Designing a minibinder for Sm D2

The target is small nuclear ribonucleoprotein Sm D2, a core spliceosomal protein, from the sedge subfamily Cyperoideae. Its site spans a helix, several strands and their neighboring loops.

Target sequence: MEDDTNTKKEEEEFSTGPLSVLMMSVKNNTQVLINCRNNKKLLGRVRAFDRHCNMVLENVREMWTEVPKTGKGKKKALPVNKDRFISKMFLRGDSVIIVLRNPK

Starting binder, 90 residues: MTKKELKMFKFIQEEFSKLTDKFFKNFGKFKFKDKGVLGGNKEDGDEYFAIRFPDDFDKYPKDKEKRADLLEMEKLMDEIIEKADELIKQ

Modelled complex:
């Protein structure tokens, strides 16, 4: 017996859009690239997530840039690339701009 | 996706939502106080909210309540991850 309309809506959510990318990362143990607010990018494997894109990530490379205020010339000072590695991380979904497959 | 797989992800989603609801109650205790563990410090700003779980117990917050809350969240997250691994491999 089929249950309700929520099941069909959830199937559509996992079949298309950003949730499908997260689901494939969980299923296939593959990395995703996540562009986040505040100039953060994450490269890591998704271990769990929900429909709001709250997620748990493993083996994460967190990357961002900073621009020193004392730059000279026609453009702002050159950005300085920063990163760090985090073995296990929770990310609140409202931090997410877009989820991409690892371009590799 | 099969209906069985969808029910599996729905179950995991529900458990994860319970975890996040519980833990969001505690996020204010960590905001701007525990660099490297909780997002929301000045480096992260208010638009990027992350919890970075330390690899080493010695790096957890020294405050007993904050440490216990973070360890509980990590335990619950690990349980959800273990269930997800089991369900995917079936």
């Amino acid at each position: 017996m089929e249950d309700d309309t929520n099941t069909k809506k959830e199937e559509e959510e996992f079949s298309t859009g950003p949730l499908s990318v997260l689901m494939m990362s969980v299923k296939n143990n593959t990395q995703v690239l996540i562009n986040c607010r505040n100039n953060k990018k994450l490269l890591g494997r998704v271990r769990a997530f929900d429909r709001h894109c709250n997620m748990v990530l493993e083996n994460v490379r967190e990357m961002w840039t900073e621009v020193p205020k004392t730059g000279k010339g026609k453009k702002k000072a050159l950005p300085v690339n920063k990163d760090r590695f985090i073995s296990k991380m929770f990310l609140r979904g409202d931090s997410v701009i877009i989820v991409l497959r690892n371009p590799k | 996706m099969t209906k069985k797989e969808l029910k599996m992800f729905k179950f995991i989603q529900e458990e994860f939502s319970k975890l996040t609801d519980k833990f969001f109650k505690n996020f204010g205790k960590f905001k701007f106080k525990d660099k490297g563990v909780l997002g929301g410090n000045k480096e992260d700003g208010d638009e990027y909210f992350a919890i970075r779980f330390p690899d080493d117990f010695d790096k957890y917050p020294k405050d007993k309540e904050k440490r216990a809350d973070l360890l509980e969240m990590e335990k619950l997250m690990d349980e959800i991850i273990e269930k997800a691994d089991e369900l995917i491999k079936q």

The binder's first helix runs from target Phe14 and Met23 across Phe49 to Phe90. A short binder strand and its flanking residues pair with the backbone of target Lys88, Phe90 and Arg92, while the second helix covers target Val56 and forms salt bridges with Arg47 and Lys88. All structures and binding outcomes here are computed, and none comes from an assay. Each step modifies the best design so far, called the reference, and is compared with it.

1. Y48G and A84V together make predicted binding stronger. Binder Tyr48 lies against target Cys36, Lys40 and Leu91 and hydrogen bonds to Glu62; glycine gives up these contacts and makes a backbone hydrogen bond to target Arg92. Binder Val84 just reaches target Val26, Arg47 and Ala48, where alanine has no steady contact. Either loop rearrangement or added helix packing could explain the gain. Both replacements enter the reference.

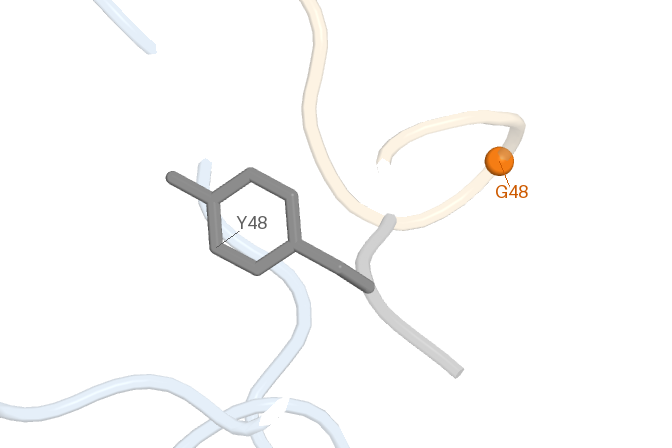
Y48G, with the old binder overlaid on the new pose and no target residue near enough to draw; close-ups show old side chains in gray, new ones in orange and target residues in blue. Each close-up shows one of several predicted models, with close polar atoms joined by dashes; a bond that most other predictions lack is treated as absent in the text.

2. With G40K and D44Q, computed binding goes down. Binder position 40 loses its faint contact with target Arg84, and position 44 gives up a negative charge near target Lys40. A more positive loop may suit this basic patch poorly, although losing glycine's flexibility could also matter. Neither replacement is kept.

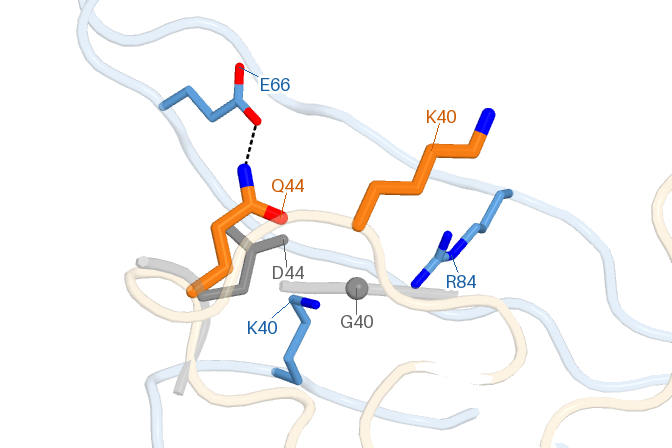
G40K and D44Q, with target Lys40, Glu66 and Arg84.

3. The predicted effect of I12M is positive. In the first helix, binder Ile12 only grazes target Met23 and Phe49, whereas methionine rests against target Ala48 and Phe49. Its longer, unbranched side chain probably reaches this hydrophobic surface more easily. Met12 joins the reference.

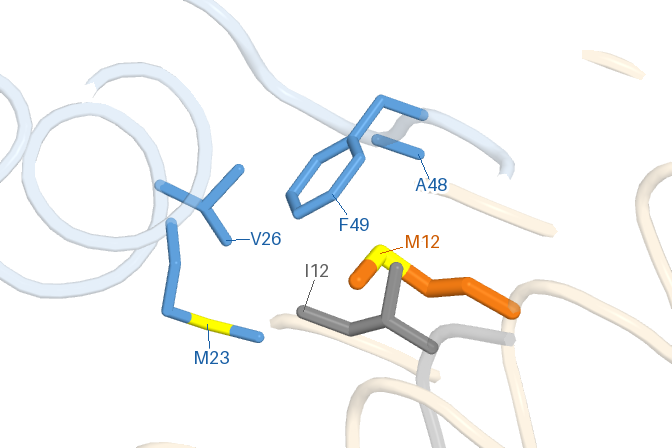
I12M, with target Met23, Val26, Ala48 and Phe49.

4. Q13Y with D46N gives weaker predicted binding. Binder Tyr13 adds contacts with target Phe14 and Phe49 but lacks glutamine's hydrogen bond to the backbone of target Arg51. In the binder loop, Asn46 loses both the salt bridge to target Lys40 and the hydrogen bond to Asn38. The lost polar interactions may outweigh the new packing, though neither replacement can be singled out. Both are discarded.

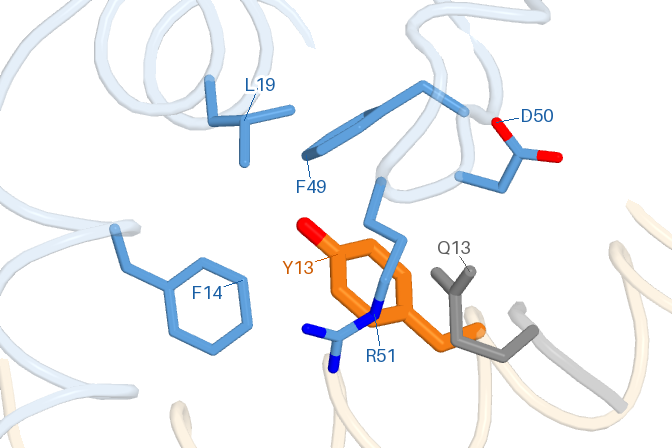
Q13Y, with target Phe14, Leu19, Phe49, Asp50 and Arg51.

5. F16M and F49M leave computed binding about the same. Binder Met16 covers target residues 48 to 50 and 54 to 56, as phenylalanine does, but no longer reaches Phe90. Binder Met49 keeps the backbone hydrogen bond to target Arg92 and adds contact with Arg37. Methionine appears to supply enough nonpolar bulk, and the reference stays as it is.

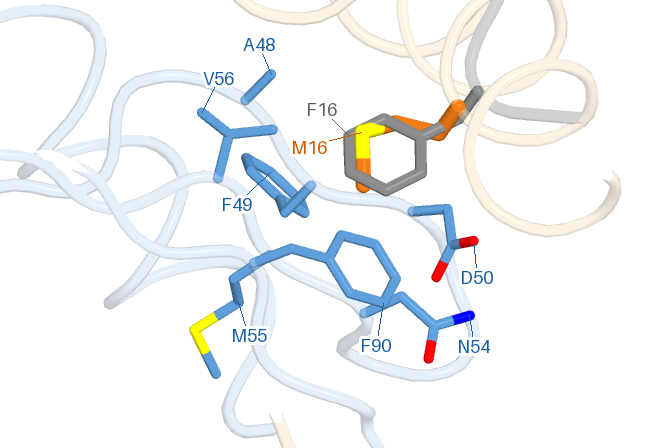
F16M, with target Ala48, Phe49, Asn54, Val56 and Phe90 among the residues drawn.

6. The predicted effect of L19M and F23H is neutral. Both original binder residues touch target Phe90 from the first helix. Met19 keeps that contact and His23 does not, while binder Phe27 now meets target Phe90 and Arg92, perhaps compensating. The pair is not retained.

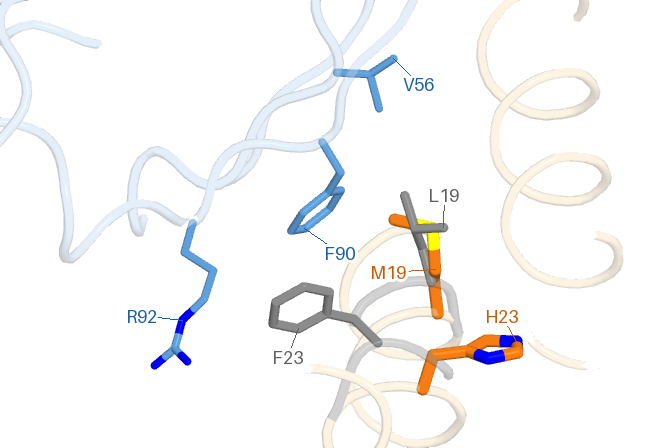
L19M and F23H, with target Val56, Phe90 and Arg92.

7. After I51P, the design is less likely to bind, by the model. This binder strand position retains a backbone hydrogen bond to target Phe90, but binder Ala50 loses contact with target Leu91, and binder Asp46 with target Asn38. Proline restricts the backbone and lacks an amide hydrogen, so it plausibly disturbs the strand pairing. Ile51 stays.

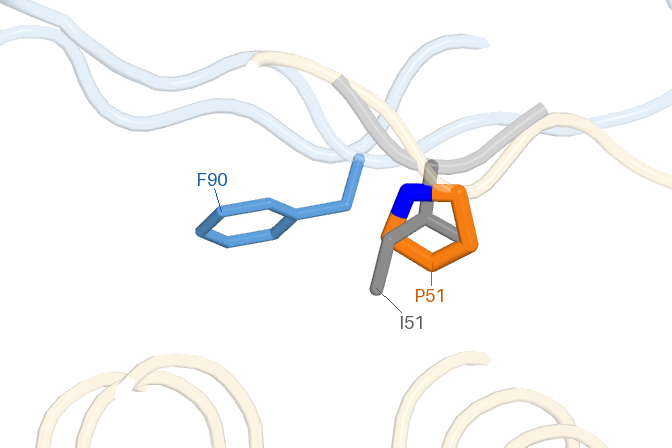
I51P, with target Phe90.

8. F49M alone makes little difference to predicted binding. Like phenylalanine, binder Met49 touches target Asn38 and Ser95 and pairs with the backbone of Arg92; its extra contact with target Arg37 brings no evident benefit. Read alongside step 5, this suggests that F16M is also roughly neutral. The reference is unchanged.

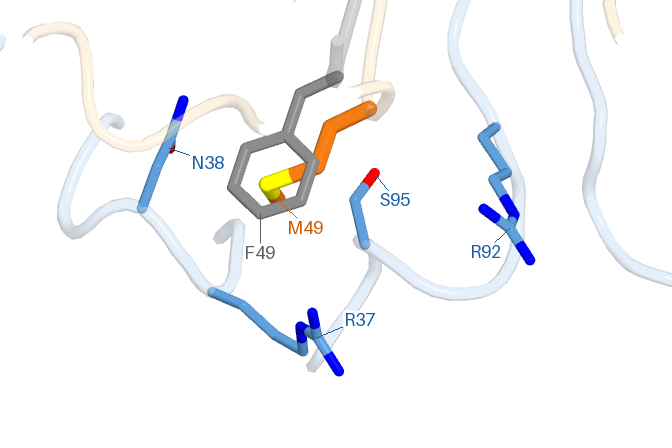
F49M, with target Arg37, Asn38, Arg92 and Ser95.

9. With I88L, computed binding holds steady. Near the end of the binder's second helix, isoleucine contacts target Val26, whereas leucine contacts the adjacent Lys27. One peripheral contact seems to be worth about as much as the other, and Ile88 remains.

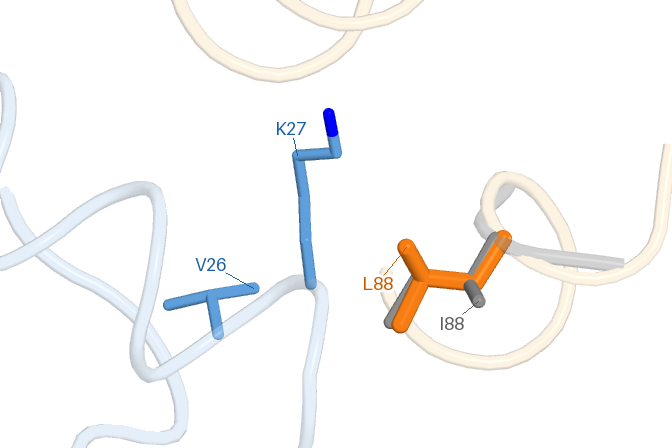
I88L, with target Val26 and Lys27.

10. F49W leaves the design about as likely to bind, by the model. Tryptophan loses phenylalanine's contacts with target Asn38 and Ser95 but preserves the backbone hydrogen bond to Arg92. The main chain may therefore matter more than the side chain at this binder position. The replacement is not kept.

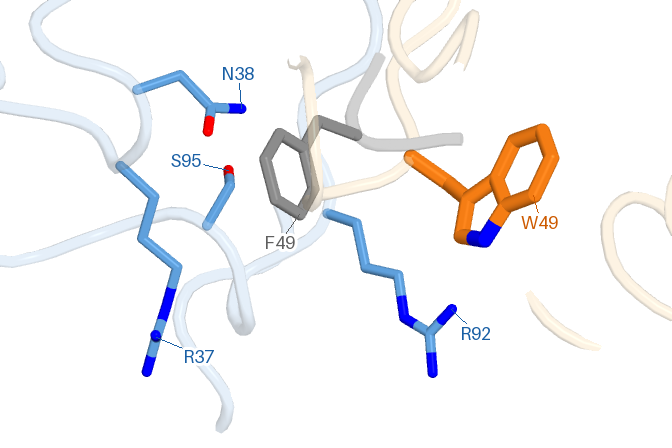
F49W, with target Arg37, Asn38, Arg92 and Ser95.

11. L19T has a neutral predicted effect. The smaller, more polar threonine loses leucine's contact with target Phe90, while binder Phe27 gains one. As in step 6, other residues of the first helix may make up the difference. The reference stands.

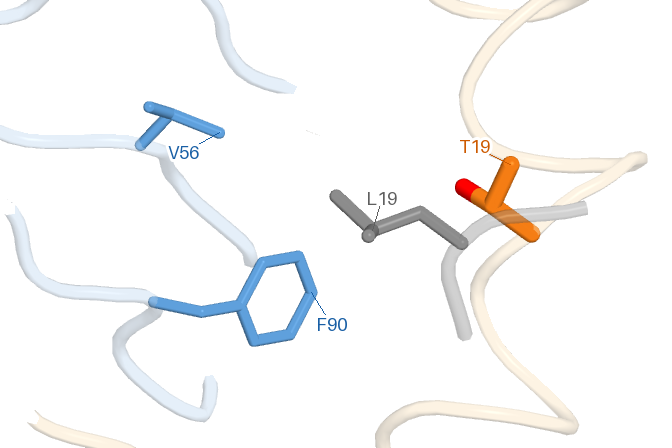
L19T, with target Val56 and Phe90.

12. Predicted binding is weaker with V84S. Binder Val84 lightly touches target Val26, Arg47 and Ala48; serine still skims the first two but misses Ala48. A small polar group probably covers this largely nonpolar spot less well, so even light contacts may count. Val84 is retained.

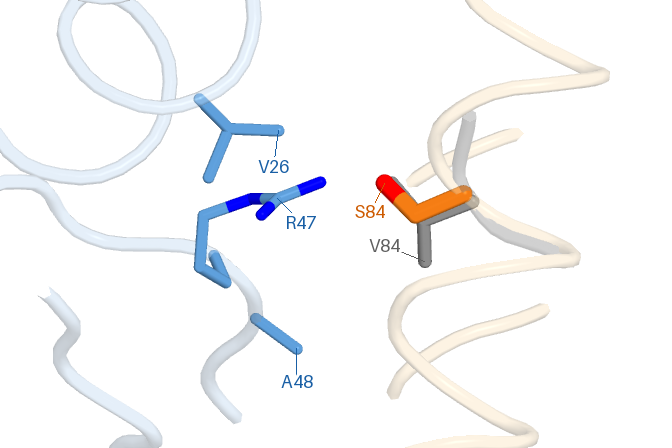
V84S, with target Val26, Arg47 and Ala48.

13. Combining F16M with F49N leaves predicted binding essentially unchanged. Binder Met16 again keeps all of phenylalanine's partners except target Phe90. Binder Asn49 loses contact with target Asn38, hydrogen bonds to Ser95 and maintains the backbone pairing with Arg92. Even a polar side chain seems acceptable in this loop position. Neither replacement is carried forward.

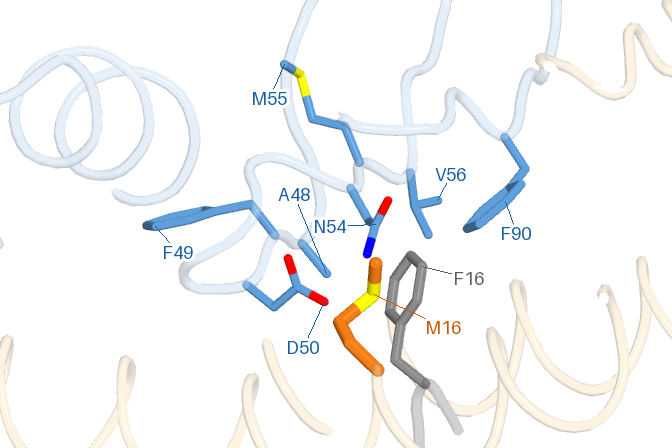
F16M, with target residues including Phe49, Asp50, Met55, Val56 and Phe90.

14. Computed binding stays level with F49Y. Tyrosine adds contacts with target Cys36, Met89 and Leu91 and a hydrogen bond to Glu62. Meanwhile binder Asp46 and Arg52 lose packing against target Asn38 and Met89, respectively. These losses, or the cost of stripping water from the hydroxyl, may offset the gains. The reference keeps phenylalanine.

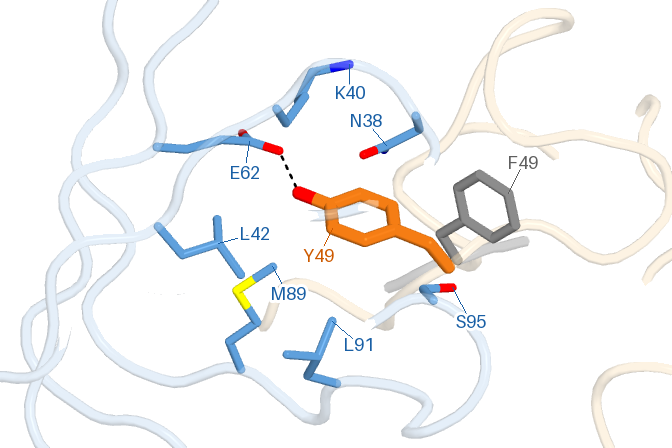
F49Y, with target Asn38, Lys40, Leu42, Glu62, Met89, Leu91 and Ser95.

15. With L19I and F53M, computed binding goes up. Binder Ile19 still touches target Phe90, and binder Met53 preserves both the packing and the backbone hydrogen bond with target Lys88. Elsewhere, binder Phe9 gains contact with target Phe14, and binder Ile80 with target Ala48. The helices may settle better, but the local contacts do not explain the gain or assign it to one replacement. Both enter the reference.

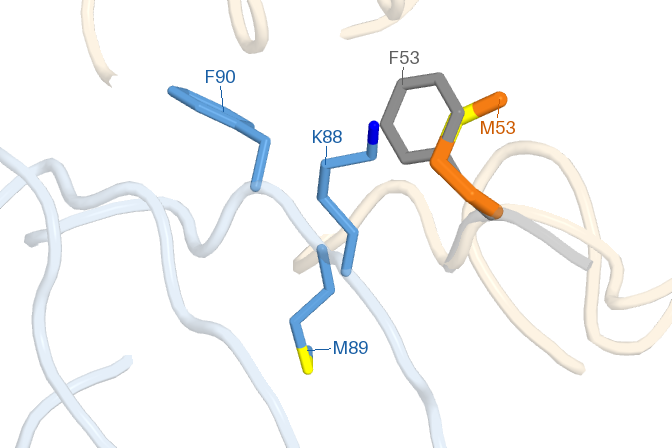
F53M, with target Lys88, Met89 and Phe90.

16. F49M and I88K produce no appreciable change in predicted binding. Binder Met49 trades contact with target Arg37 for Cys36 and Leu91, keeping its backbone pairing. Binder Lys88 replaces packing against target Val26 with a hydrogen bond to its backbone and contact with Lys27. These exchanges appear roughly even, and neither is adopted.

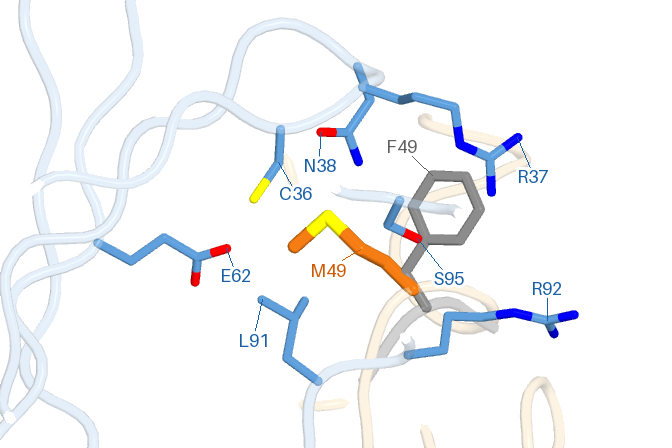
F49M, with target Cys36, Arg37, Asn38, Glu62, Leu91, Arg92 and Ser95.

17. The predicted effect of E43D and M53D is strongly negative. Binder position 43 has no steady target contact in either form. Binder Asp53, however, loses methionine's packing and backbone hydrogen bond with target Lys88 and only brushes Phe85 and Ser87, and the binder shifts on the target. A short, charged side chain disrupting the end of the paired strand is the likelier cause, although M53D is not tested alone. Both replacements are rejected.

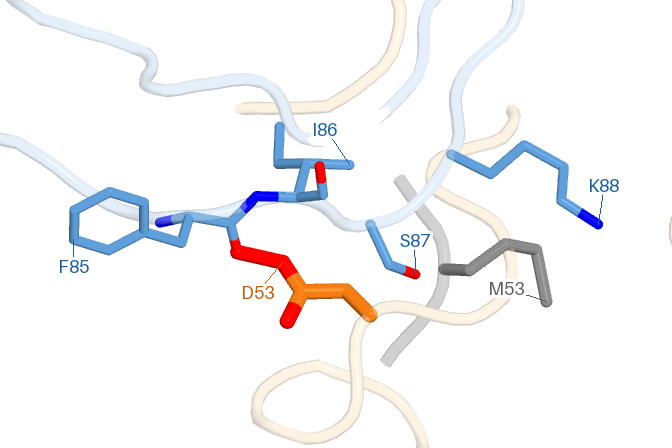
M53D, with target Phe85, Ile86, Ser87 and Lys88.

18. A50L leaves computed binding much as it is. Either side chain at this binder strand position touches target Leu91, so the added bulk finds no new partner. Binder Asp46 loses its salt bridge to target Lys40 without an evident net penalty. Ala50 stays.

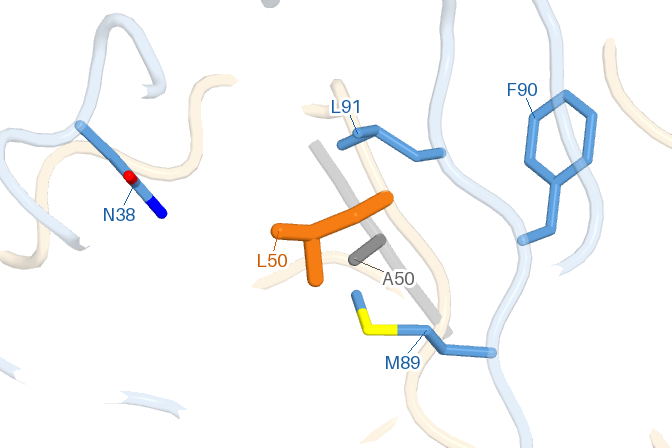
A50L, with target Asn38, Met89, Phe90 and Leu91.

The best design is the reference from step 15, carrying I12M, L19I, Y48G, F53M and A84V. Its predicted binding is far stronger than that of the starting design, and its interface is modelled with confidence.

Final sequence: MTKKELKMFKFMQEEFSKITDKFFKNFGKFKFKDKGVLGGNKEDGDEGFAIRMPDDFDKYPKDKEKRADLLEMEKLMDEIIEKVDELIKQ

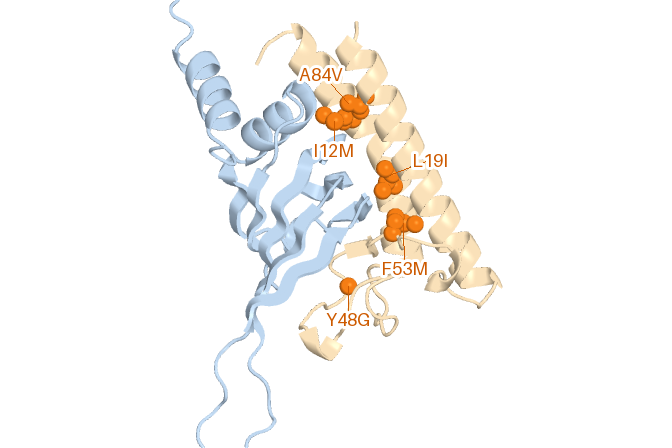
The final complex, with the target in pale blue, the binder in pale orange and side chains that differ from the start as orange spheres.

For this target, the predictions favor backbone pairing supported by two hydrophobic helix faces. Binder positions 49, 51 and 53 pair with target Arg92, Phe90 and Lys88. Position 49 accepts aromatic, flexible or polar side chains, while position 51 favors isoleucine over proline, and position 53 appears to need a sizable nonpolar residue such as methionine.

On the binder's first helix, the predictions favor methionine at 12 to reach target Ala48 and Phe49, with phenylalanine or methionine at 16. Position 19 is tolerant, and isoleucine there accompanies a gain when paired with Met53. On the second helix, valine at 84 is preferred to serine. Binder Met77 and Ile81 cover target Val56, and binder Glu74, Asp78 and Asp85 complement target Lys88 and Arg47, though no step tests those five positions.

The predictions also favor keeping binder Gln13 and the flexible, acidic loop near target Lys40 and Arg84, on the evidence of paired replacements. They weigh against making that loop more positive, placing proline in the strand and, most strongly, changes that break the pairing with target Lys88.